# Nanobody mutants against a ribonuclease HI family protein

The target is a ribonuclease HI family protein from a candidate division WOR-3 bacterium, possibly a single domain of it: MRKCELYIDGSSRGNPGEAGCGFVIYSEGKKLLEKSIYLGVKTNNEAEYFGLIEALKAAREVGCEEIMVYSDSELLVNQINGVYKVRALNLKPLRDEALSLLKFFKKWQITHINREQNFETDFLAKKVSKEGKDGKE

The starting nanobody, numbered sequentially along its chain: QVQLVETGGGLVQPGGSLRLSCTASGFTFRPPTRTWYRQAPGKQRELVAVIAPDGSGANYTDSVRGRFTISRDNTKNMVYLQMNSLKPEDTAVYYCNVAGSDSWGQGTQVTVSS

Predicted complex (target, then binder):
Amino acid sequence: MRKCELYIDGSSRGNPGEAGCGFVIYSEGKKLLEKSIYLGVKTNNEAEYFGLIEALKAAREVGCEEIMVYSDSELLVNQINGVYKVRALNLKPLRDEALSLLKFFKKWQITHINREQNFETDFLAKKVSKEGKDGKE
Amino acid sequence: QVQLVETGGGLVQPGGSLRLSCTASGFTFRPPTRTWYRQAPGKQRELVAVIAPDGSGANYTDSVRGRFTISRDNTKNMVYLQMNSLKPEDTAVYYCNVAGSDSWGQGTQVTVSS
Repeated sequence: MRKCELYIDGSSRGNPGEAGCGFVIYSEGKKLLEKSIYLGVKTNNEAEYFGLIEALKAAREVGCEEIMVYSDSELLVNQINGVYKVRALNLKPLRDEALSLLKFFKKWQITHINREQNFETDFLAKKVSKEGKDGKE
Repeated sequence: QVQLVETGGGLVQPGGSLRLSCTASGFTFRPPTRTWYRQAPGKQRELVAVIAPDGSGANYTDSVRGRFTISRDNTKNMVYLQMNSLKPEDTAVYYCNVAGSDSWGQGTQVTVSS
């Protein structure tokens, strides 16, 4: 049974603005993969949700069965956990997609962490939002 | 429930060195991102250093960069803070933390004074 830890983040240069997301997946104390994705023009909250969605897709592909997701977005964490209602028309479909992806895992948890504790994904997301395109090193 | 114990503090002269240790237990998942914070009298708790779950990367607050080194031993669930070239302004109670945990230990006092 593979347990994985997912770190996610999104960044937008403006709200909305040029945006990117990033994630890092760990299992057994080892980094399995990291990725950053250019999103075009998005709000901060949209970029955070895309980070989650892409991380969940990748986690499924690498065979994660139980997951712990770490996010520095209190809004995202509370919306996924059902503590906050989702009223924004642009966030509802993203929340629904994320919840649908979470159902593939035998167990999942999502919890808030401080931005400093999310430094790897913060870097990944800001890099692509600043550069404006995937594929640059 | 995550439990944290900090050790290694003490009284040192300016320019001296100390090595702090943190044990952590009660994890459900493999050890996540680990951090050191410090709190000086009358000040808010501040970040000192952070290290990635596999130890491959670390970051530091500017005032300690180049003097402090965070490291971890995942086989023992330990995290360390090597503090060199200590200054009086490093005087504080030092705390370790585990990402996603609200738990705090008692901390370990570091006092830098001639």

Every structure and binding outcome here is computed rather than measured.

## 1. What is the expected binding outcome of Val50Tyr + Pro53Met + Ser56Trp?

Probably much weaker binding than the starting design, which remains the incumbent. All three swaps lie in CDR2. The binder's Val50 originally rests against the target's Phe119, its Pro53 sits against the target's Tyr7 and Tyr26, and its Ser56 only grazes the target's Lys31 and Glu120. The mutant cannot be placed reliably on the target. Larger side chains may crowd this surface, but no single swap can be blamed.

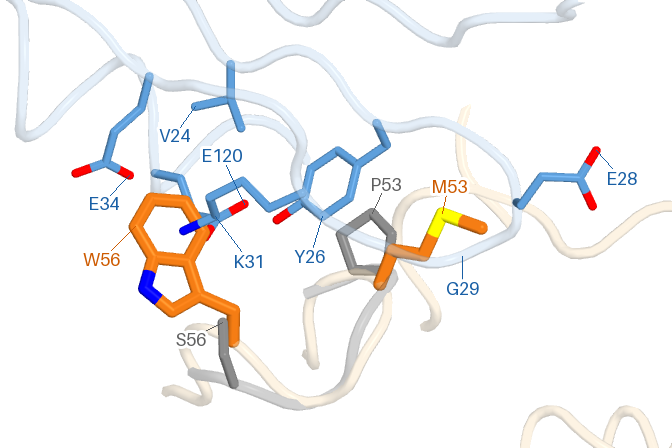
Ser56Trp and Pro53Met, laid onto the earlier pose near the target's Tyr26, Lys31 and Glu120, with old side chains gray, new ones orange and target residues blue. Throughout, dashed lines are the polar contacts of just the one model drawn; the discussion ignores those that don't recur across predictions.

## 2. Is Ala52Val + Pro53Arg + Gly57Glu worth making?

Probably not; binding is predicted to fall steeply, and the incumbent stays. The binder's Ala52 lightly touches the target's Tyr26, Phe119 and Glu120, and its Gly57 brushes that same Phe119. The mutant yields no trustworthy complex. It again gives up Pro53, whose rigid ring suits the target's tyrosines, though the added bulk or charge elsewhere could matter as much.

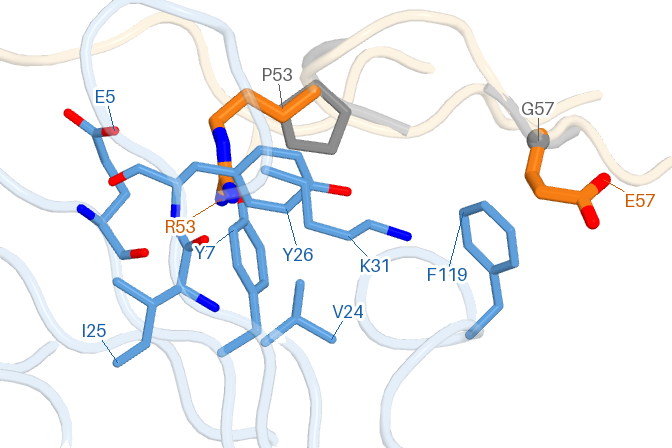
Pro53Arg and Gly57Glu, laid onto the earlier pose near the target's Tyr7, Tyr26 and Phe119.

## 3. Does Ala58Asp make binding tighter, looser or the same?

Looser, by prediction, so the swap is dropped. Alanine and aspartate at this CDR2 position both make only glancing contact with the target's Phe119, so the contacts do not explain the loss. A negative charge may be unwelcome near a helix that carries the target's Glu116 and Glu120.

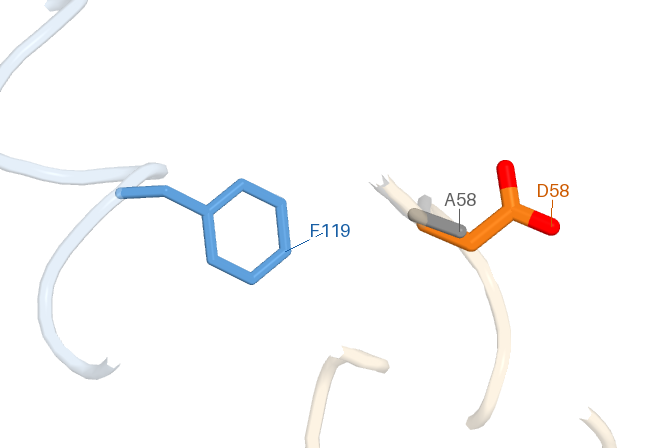
Ala58Asp beside the target's Phe119.

## 4. Does binding survive Ile51Leu + Ala99Leu intact?

No, it is predicted to weaken severely, and neither swap is kept. In the incumbent, Ile51 of CDR2 hardly reaches the target's Phe119, while Ala99 of CDR3 fits against the target's Gln117. The mutant has no dependable binding position. Leucine may be too large for the alanine's space, or the altered branching at 51 may disturb CDR2.

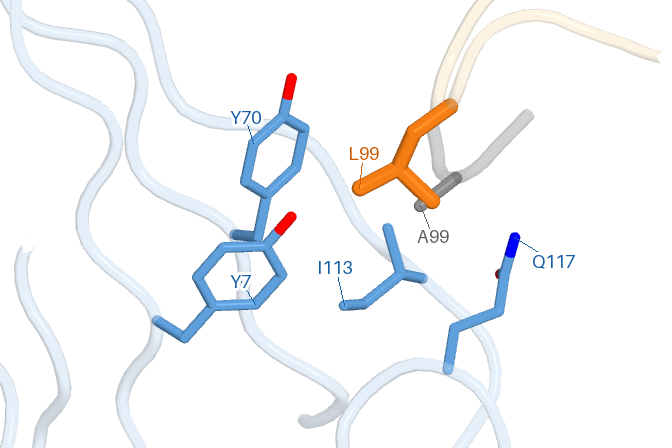
Ala99Leu near the target's Tyr7, Tyr70, Ile113 and Gln117.

## 5. Would Asp54Tyr + Ala99Leu bind any differently from the incumbent?

Yes, far more weakly according to the prediction, so the incumbent holds. The binder's Asp54, in CDR2, lies against the target's Tyr26, and its Ala99 against the target's Gln117. Both swaps add bulk at existing contacts, and the modelled complex becomes unreliable. Leu99 now features in two poor mutants, which casts suspicion on it without isolating its effect.

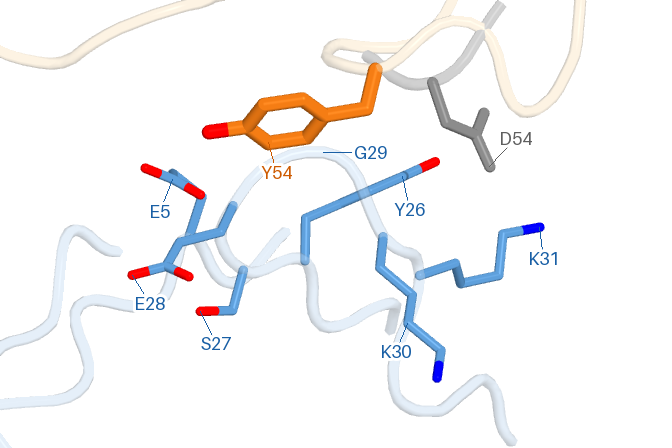
Asp54Tyr near the target's Tyr26, Glu28 and Lys31.

## 6. How does Ala52Thr alter the way the binder recognises the target?

Predicted recognition improves, and this mutant becomes the incumbent. Where alanine only skims the surface, the binder's Thr52 settles against the target's helix residues Phe119 and Glu120. Threonine is slightly larger and partly polar, which plausibly suits a small gap between an aromatic ring and an acid. The gain comes even though the binder's Ala99 loses its contact with the target's Gln117.

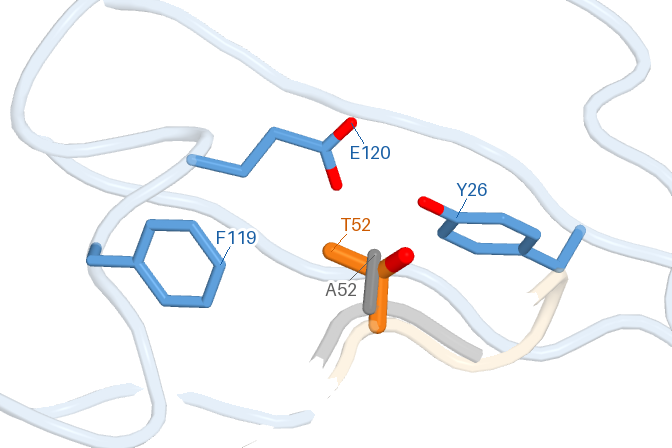
Ala52Thr beside the target's Tyr26, Phe119 and Glu120.

## 7. What binding outcome is expected from Pro32Gly?

Probably unchanged binding, so the incumbent keeps its proline. In CDR1, Pro32 has only marginal contact with the target's Tyr7 and Tyr70. Glycine, which has the backbone NH that proline lacks, makes a backbone hydrogen bond to the target's Glu5. The cost of a more flexible loop may cancel that benefit.

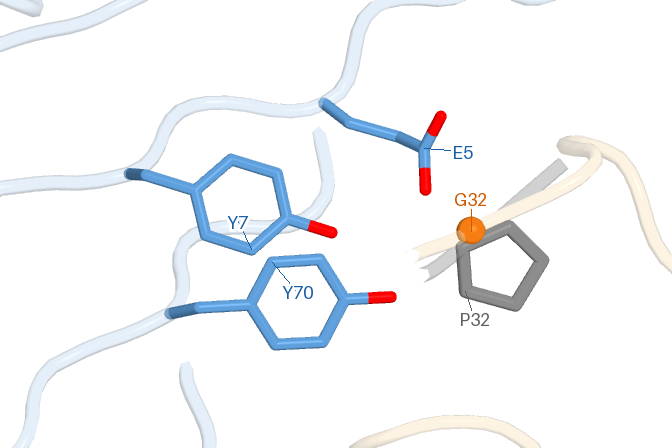
Pro32Gly near the target's Glu5, Tyr7 and Tyr70.

## 8. Is Phe29Tyr + Asp54Tyr worth trying?

Probably not; a large drop in binding is predicted, and both swaps are discarded. The incumbent's Phe29, in CDR1, nestles among the target's strand residues Lys3, Glu5, Glu66, Ile67 and Met68, while its Asp54 meets the target's Tyr26. No convincing arrangement emerges for the mutant. An added hydroxyl may fit poorly at 29, but Tyr54 also appears in mutant 5 and is equally suspect.

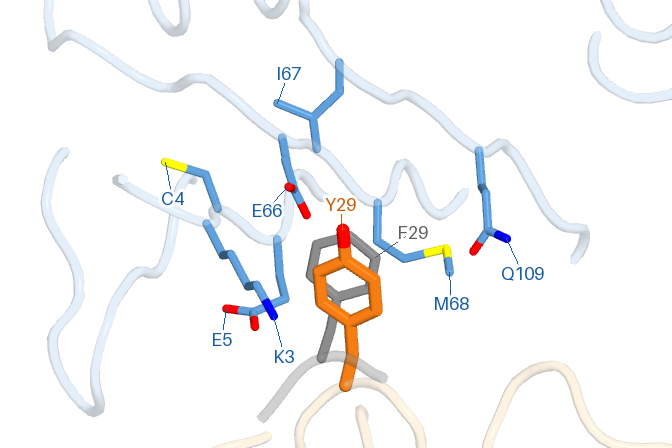
Phe29Tyr among the target's Lys3, Glu5, Glu66, Ile67 and Met68.

## 9. What is the verdict on Thr52Tyr: tighter, looser or the same?

Much looser in the prediction, so Thr52 stays. The binder's threonine fits against the target's Phe119 and Glu120, whereas tyrosine leaves the placement of the whole binder uncertain. This swap is made alone, and the likely reading is that a space suited to threonine cannot hold an aromatic ring.

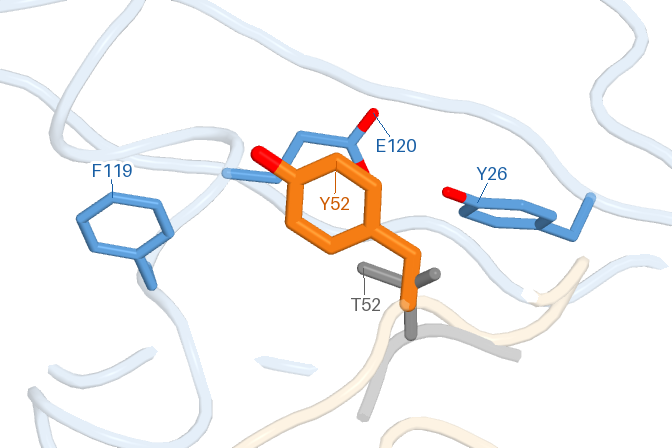
Thr52Tyr beside the target's Tyr26, Phe119 and Glu120.

## 10. Does binding come through Thr33Val + Asn59Tyr intact?

Yes, and it is predicted to improve, making this the new incumbent. In CDR1, Val33 gives up threonine's side-chain hydrogen bond to the target's Tyr7. It keeps the backbone bond to that residue and still lies against both it and the target's Gln117, so the hydroxyl seems dispensable.

In CDR2, Asn59 touches only the target's Phe119, while the larger Tyr59 also covers the target's Glu116. The binder's Val50 gains contact with the target's Gln117 too. Broader coverage of the helix may explain the improvement, but the two swaps share the credit.

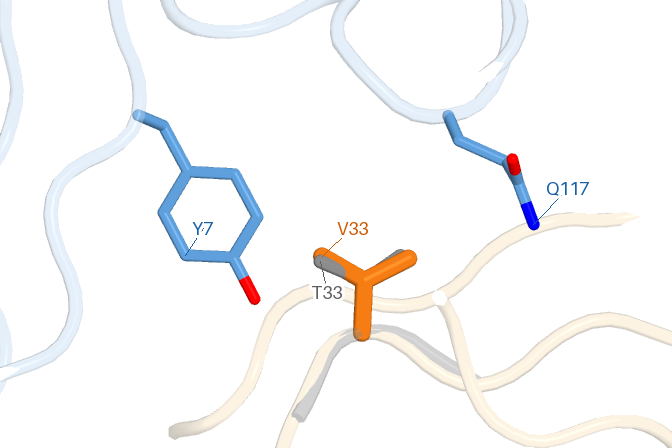
Thr33Val beside the target's Tyr7 and Gln117.

## 11. Would Thr52Arg change how strongly the binder holds the target?

Yes, it is expected to hold far more weakly, and the swap is rejected. The binder's Thr52 leans on the target's Phe119. Arginine keeps that contact and adds a salt bridge to the target's Glu120, while the binder's Asn97 gains a hydrogen bond to the target's Gln117. However, the new positive charge also lands close to the target's Lys31. Repulsion may contribute, and since tyrosine fares badly here too, size is a likely common problem.

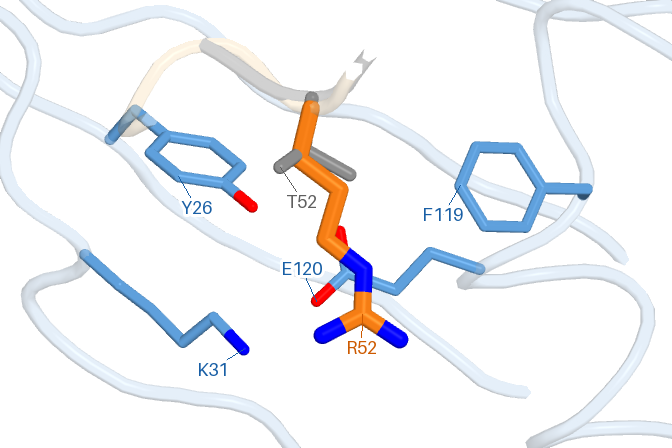
Thr52Arg near the target's Lys31, Phe119 and Glu120.

## 12. How does Phe29Ser + Asp54Glu + Gly57Ala affect recognition of the target?

Predicted recognition worsens greatly, and the incumbent is retained. The binder's Phe29 only grazes the target's Lys3 in this model of the incumbent, and Ser29 hydrogen-bonds to it. Glu54 keeps aspartate's contact with the target's Tyr26 and forms a salt bridge to its Lys31, but approaches the like charge of its Glu120. Ala57 presses on the target's Phe119, which glycine scarcely reaches.

CDR1 also rearranges. The binder's Arg30 loses its salt bridge to the target's Glu5, and its Val33 loses both backbone bond and packing with the target's Tyr7, where the binder's Arg34 moves in. That shift may outweigh the new contacts, though which swap causes it is unclear.

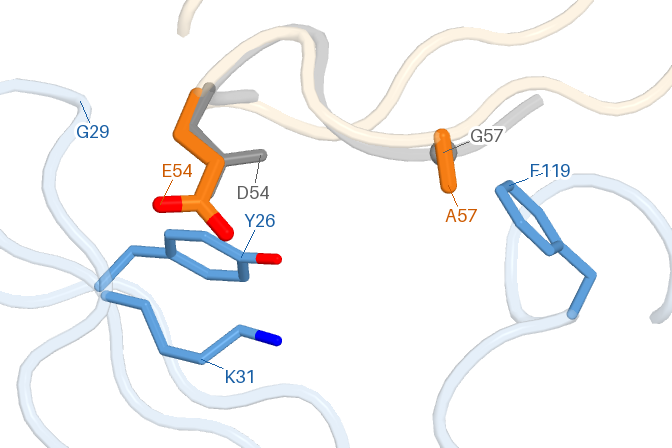
Asp54Glu and Gly57Ala near the target's Tyr26, Lys31 and Phe119.

## 13. What is the expected effect of Thr28Ile + Arg30Thr + Pro32Gly on binding?

Probably improved binding, and all three CDR1 swaps enter the incumbent. Neither threonine nor isoleucine at 28 has a lasting contact with the target. Thr30 trades arginine's salt bridges to the target's Glu5 and Glu66 for a hydrogen bond and close fit with Glu5. Gly32 again bonds to that glutamate through its backbone, and the binder's Phe29 gains contact with the target's Ile67.

Short side chains may let the loop sit closer to the target's strands. Pro32Gly alone is neutral in mutant 7, so the gain probably involves its companions.

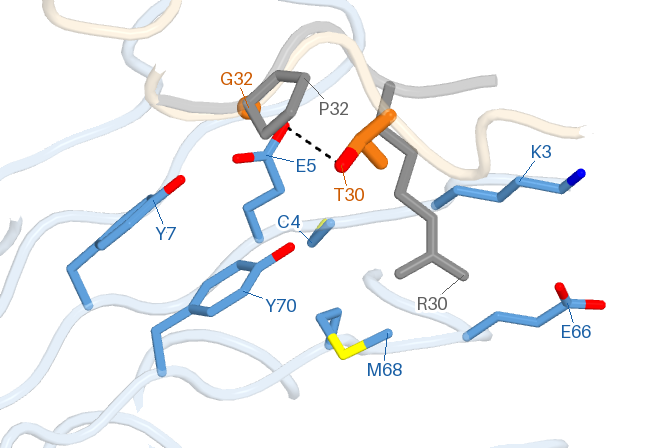
Arg30Thr and Pro32Gly near the target's Glu5, Tyr7 and Glu66.

## 14. Would Pro53Ser + Tyr59Asn be worthwhile?

Probably not; predicted binding falls sharply, so the incumbent stands. The binder's Ser53 keeps contact with the target's Tyr26 and hydrogen-bonds to its Glu5, but loses proline's packing on the target's Tyr7. Asn59 still meets the target's Phe119 but no longer its Glu116, and the binder's Val50 parts from the target's Gln117. A new hydrogen bond apparently cannot repay the lost packing, although the swaps cannot be weighed separately.

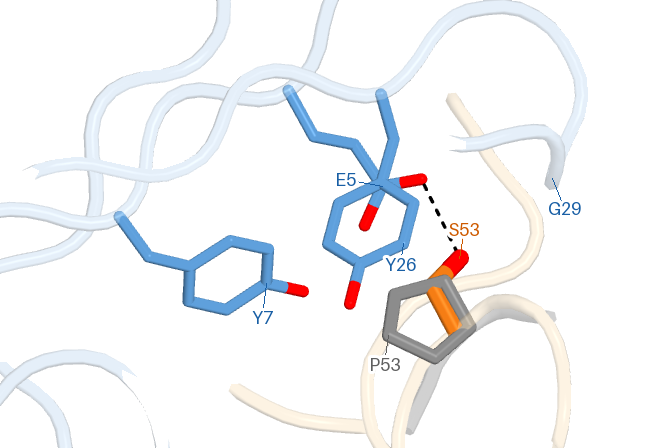
Pro53Ser near the target's Glu5, Tyr7 and Tyr26.

## 15. Is binding tighter, looser or the same with Tyr59Arg?

About the same, by prediction, and Tyr59 is kept. The binder's arginine stays against the target's Phe119 but gives up tyrosine's contact with its Glu116, forming no salt bridge. Elsewhere, the binder's Pro53 gains contact with the target's Glu5 while its Thr30 loses the hydrogen bond there. Position 59 evidently needs neither an aromatic ring nor the glutamate contact.

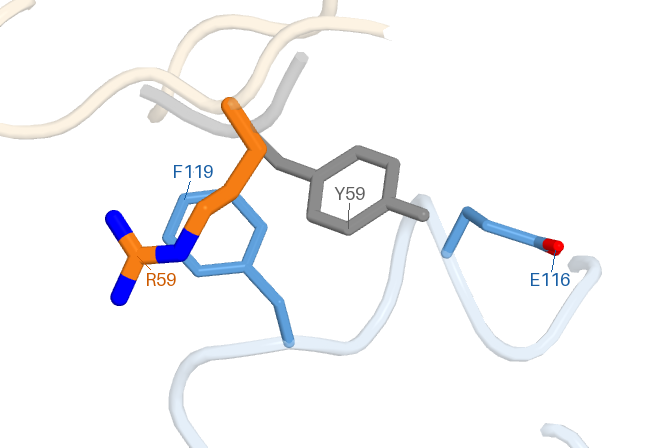
Tyr59Arg beside the target's Glu116 and Phe119.

## 16. Does Thr30Arg + Thr35Glu leave binding intact?

No, it is predicted to weaken greatly, and neither CDR1 swap is adopted. The binder's Arg30 regains a salt bridge to the target's Glu5, but threonine's close fit and Gly32's backbone bond to that glutamate disappear. The binder's Glu35 keeps threonine's hydrogen bond to the target's Gln117 and also presses against it. Meanwhile, the binder's framework Tyr37 switches its hydrogen bond from the target's Asn114 to Gln117, and the binder's Val50 loses touch with that glutamine. Either longer side chain could be displacing its neighbours.

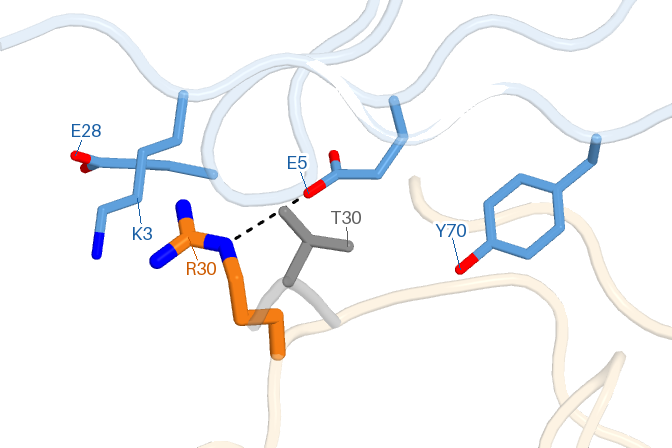
Thr30Arg near the target's Lys3, Glu5 and Glu28.

## 17. Would Thr35Ser + Tyr59Ile bind differently from the incumbent?

No, essentially no differently in the prediction, so nothing is carried forward. The binder's Ser35 only brushes the target's Gln117, losing threonine's hydrogen bond, and its Val50 also slips off that residue. Ile59 covers the target's Glu116 and Phe119 as tyrosine does. Both swaps seem tolerated, unless their effects offset each other.

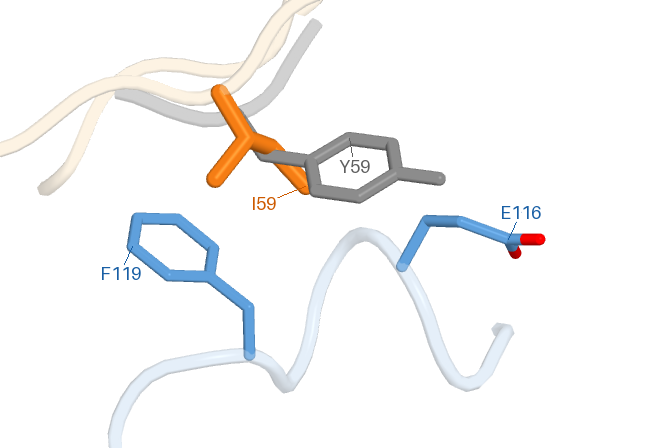
Tyr59Ile beside the target's Glu116 and Phe119.

## 18. What does Thr30Ser do to recognition of the target?

Predicted recognition is unchanged, and the incumbent keeps Thr30. The binder's serine preserves both the hydrogen bond and the close contact with the target's Glu5, while its Phe29 picks up the target's Cys4 and Glu5. A small hydroxyl-bearing side chain appears sufficient here, with or without threonine's methyl group.

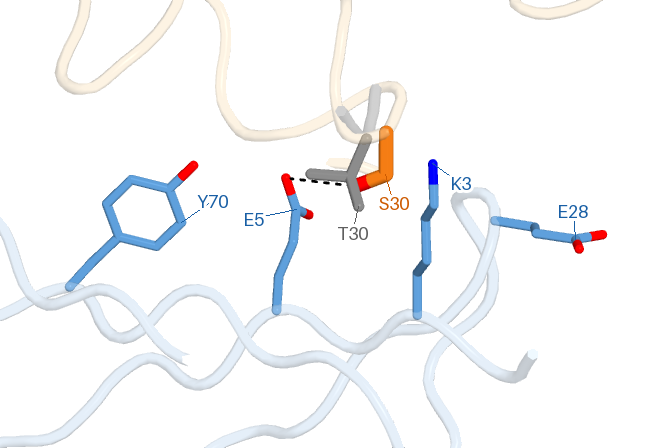
Thr30Ser near the target's Lys3, Glu5 and Glu28.

## What does this target want from a binder?

The best design overall is mutant 13, carrying Thr28Ile + Arg30Thr + Pro32Gly + Thr33Val + Ala52Thr + Asn59Tyr. It is predicted to bind far better than the starting nanobody, with a confidently modelled interface.

Its sequence is: QVQLVETGGGLVQPGGSLRLSCTASGFIFTPGVRTWYRQAPGKQRELVAVITPDGSGAYYTDSVRGRFTISRDNTKNMVYLQMNSLKPEDTAVYYCNVAGSDSWGQGTQVTVSS

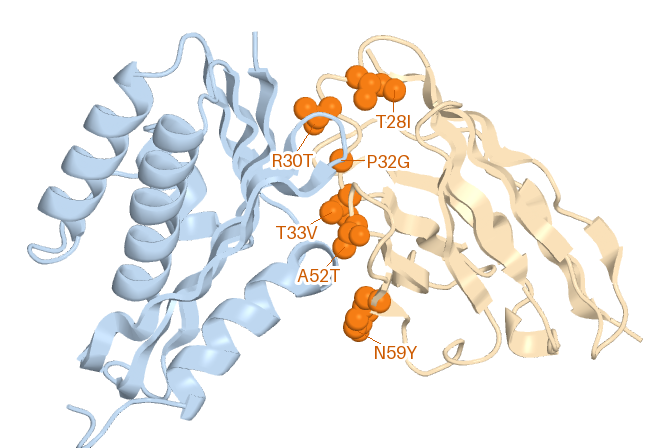
The final complex, with the target pale blue, the binder pale orange and the side chains that differ from the start as orange spheres.

Along the target's strands, the predictions favor a close-fitting CDR1. The binder's Phe29 lies among the target's Lys3, Glu66, Ile67 and Met68. Threonine or serine at binder position 30 and the backbone of Gly32 hydrogen-bond to the target's Glu5, while the binder's Val33 meets the target's Tyr7 through both backbone and side chain. In CDR2, Pro53 and Asp54 rest on the target's Tyr26. Every mutant replacing Phe29, Pro53 or Asp54 fares much worse, though always with other swaps present.

On the target's helix, the predictions favor compact threonine at binder position 52, against the target's Phe119 and Glu120. Binder position 59 is more permissive, accepting tyrosine, arginine or isoleucine over that phenylalanine. The binder's Thr35, Val50 and Asn97 engage the target's Gln117, and its framework Tyr37 and Leu47 meet the target's Asn114 and Glu116.

The predictions argue against tyrosine or arginine at binder position 52 and aspartate at 58, and less certainly against tyrosine at 54 and leucine at 99. Every mutant that introduces a salt bridge through a swapped residue is predicted to bind much worse, so snug packing and hydrogen bonds from short side chains or the backbone look the better choice on this surface.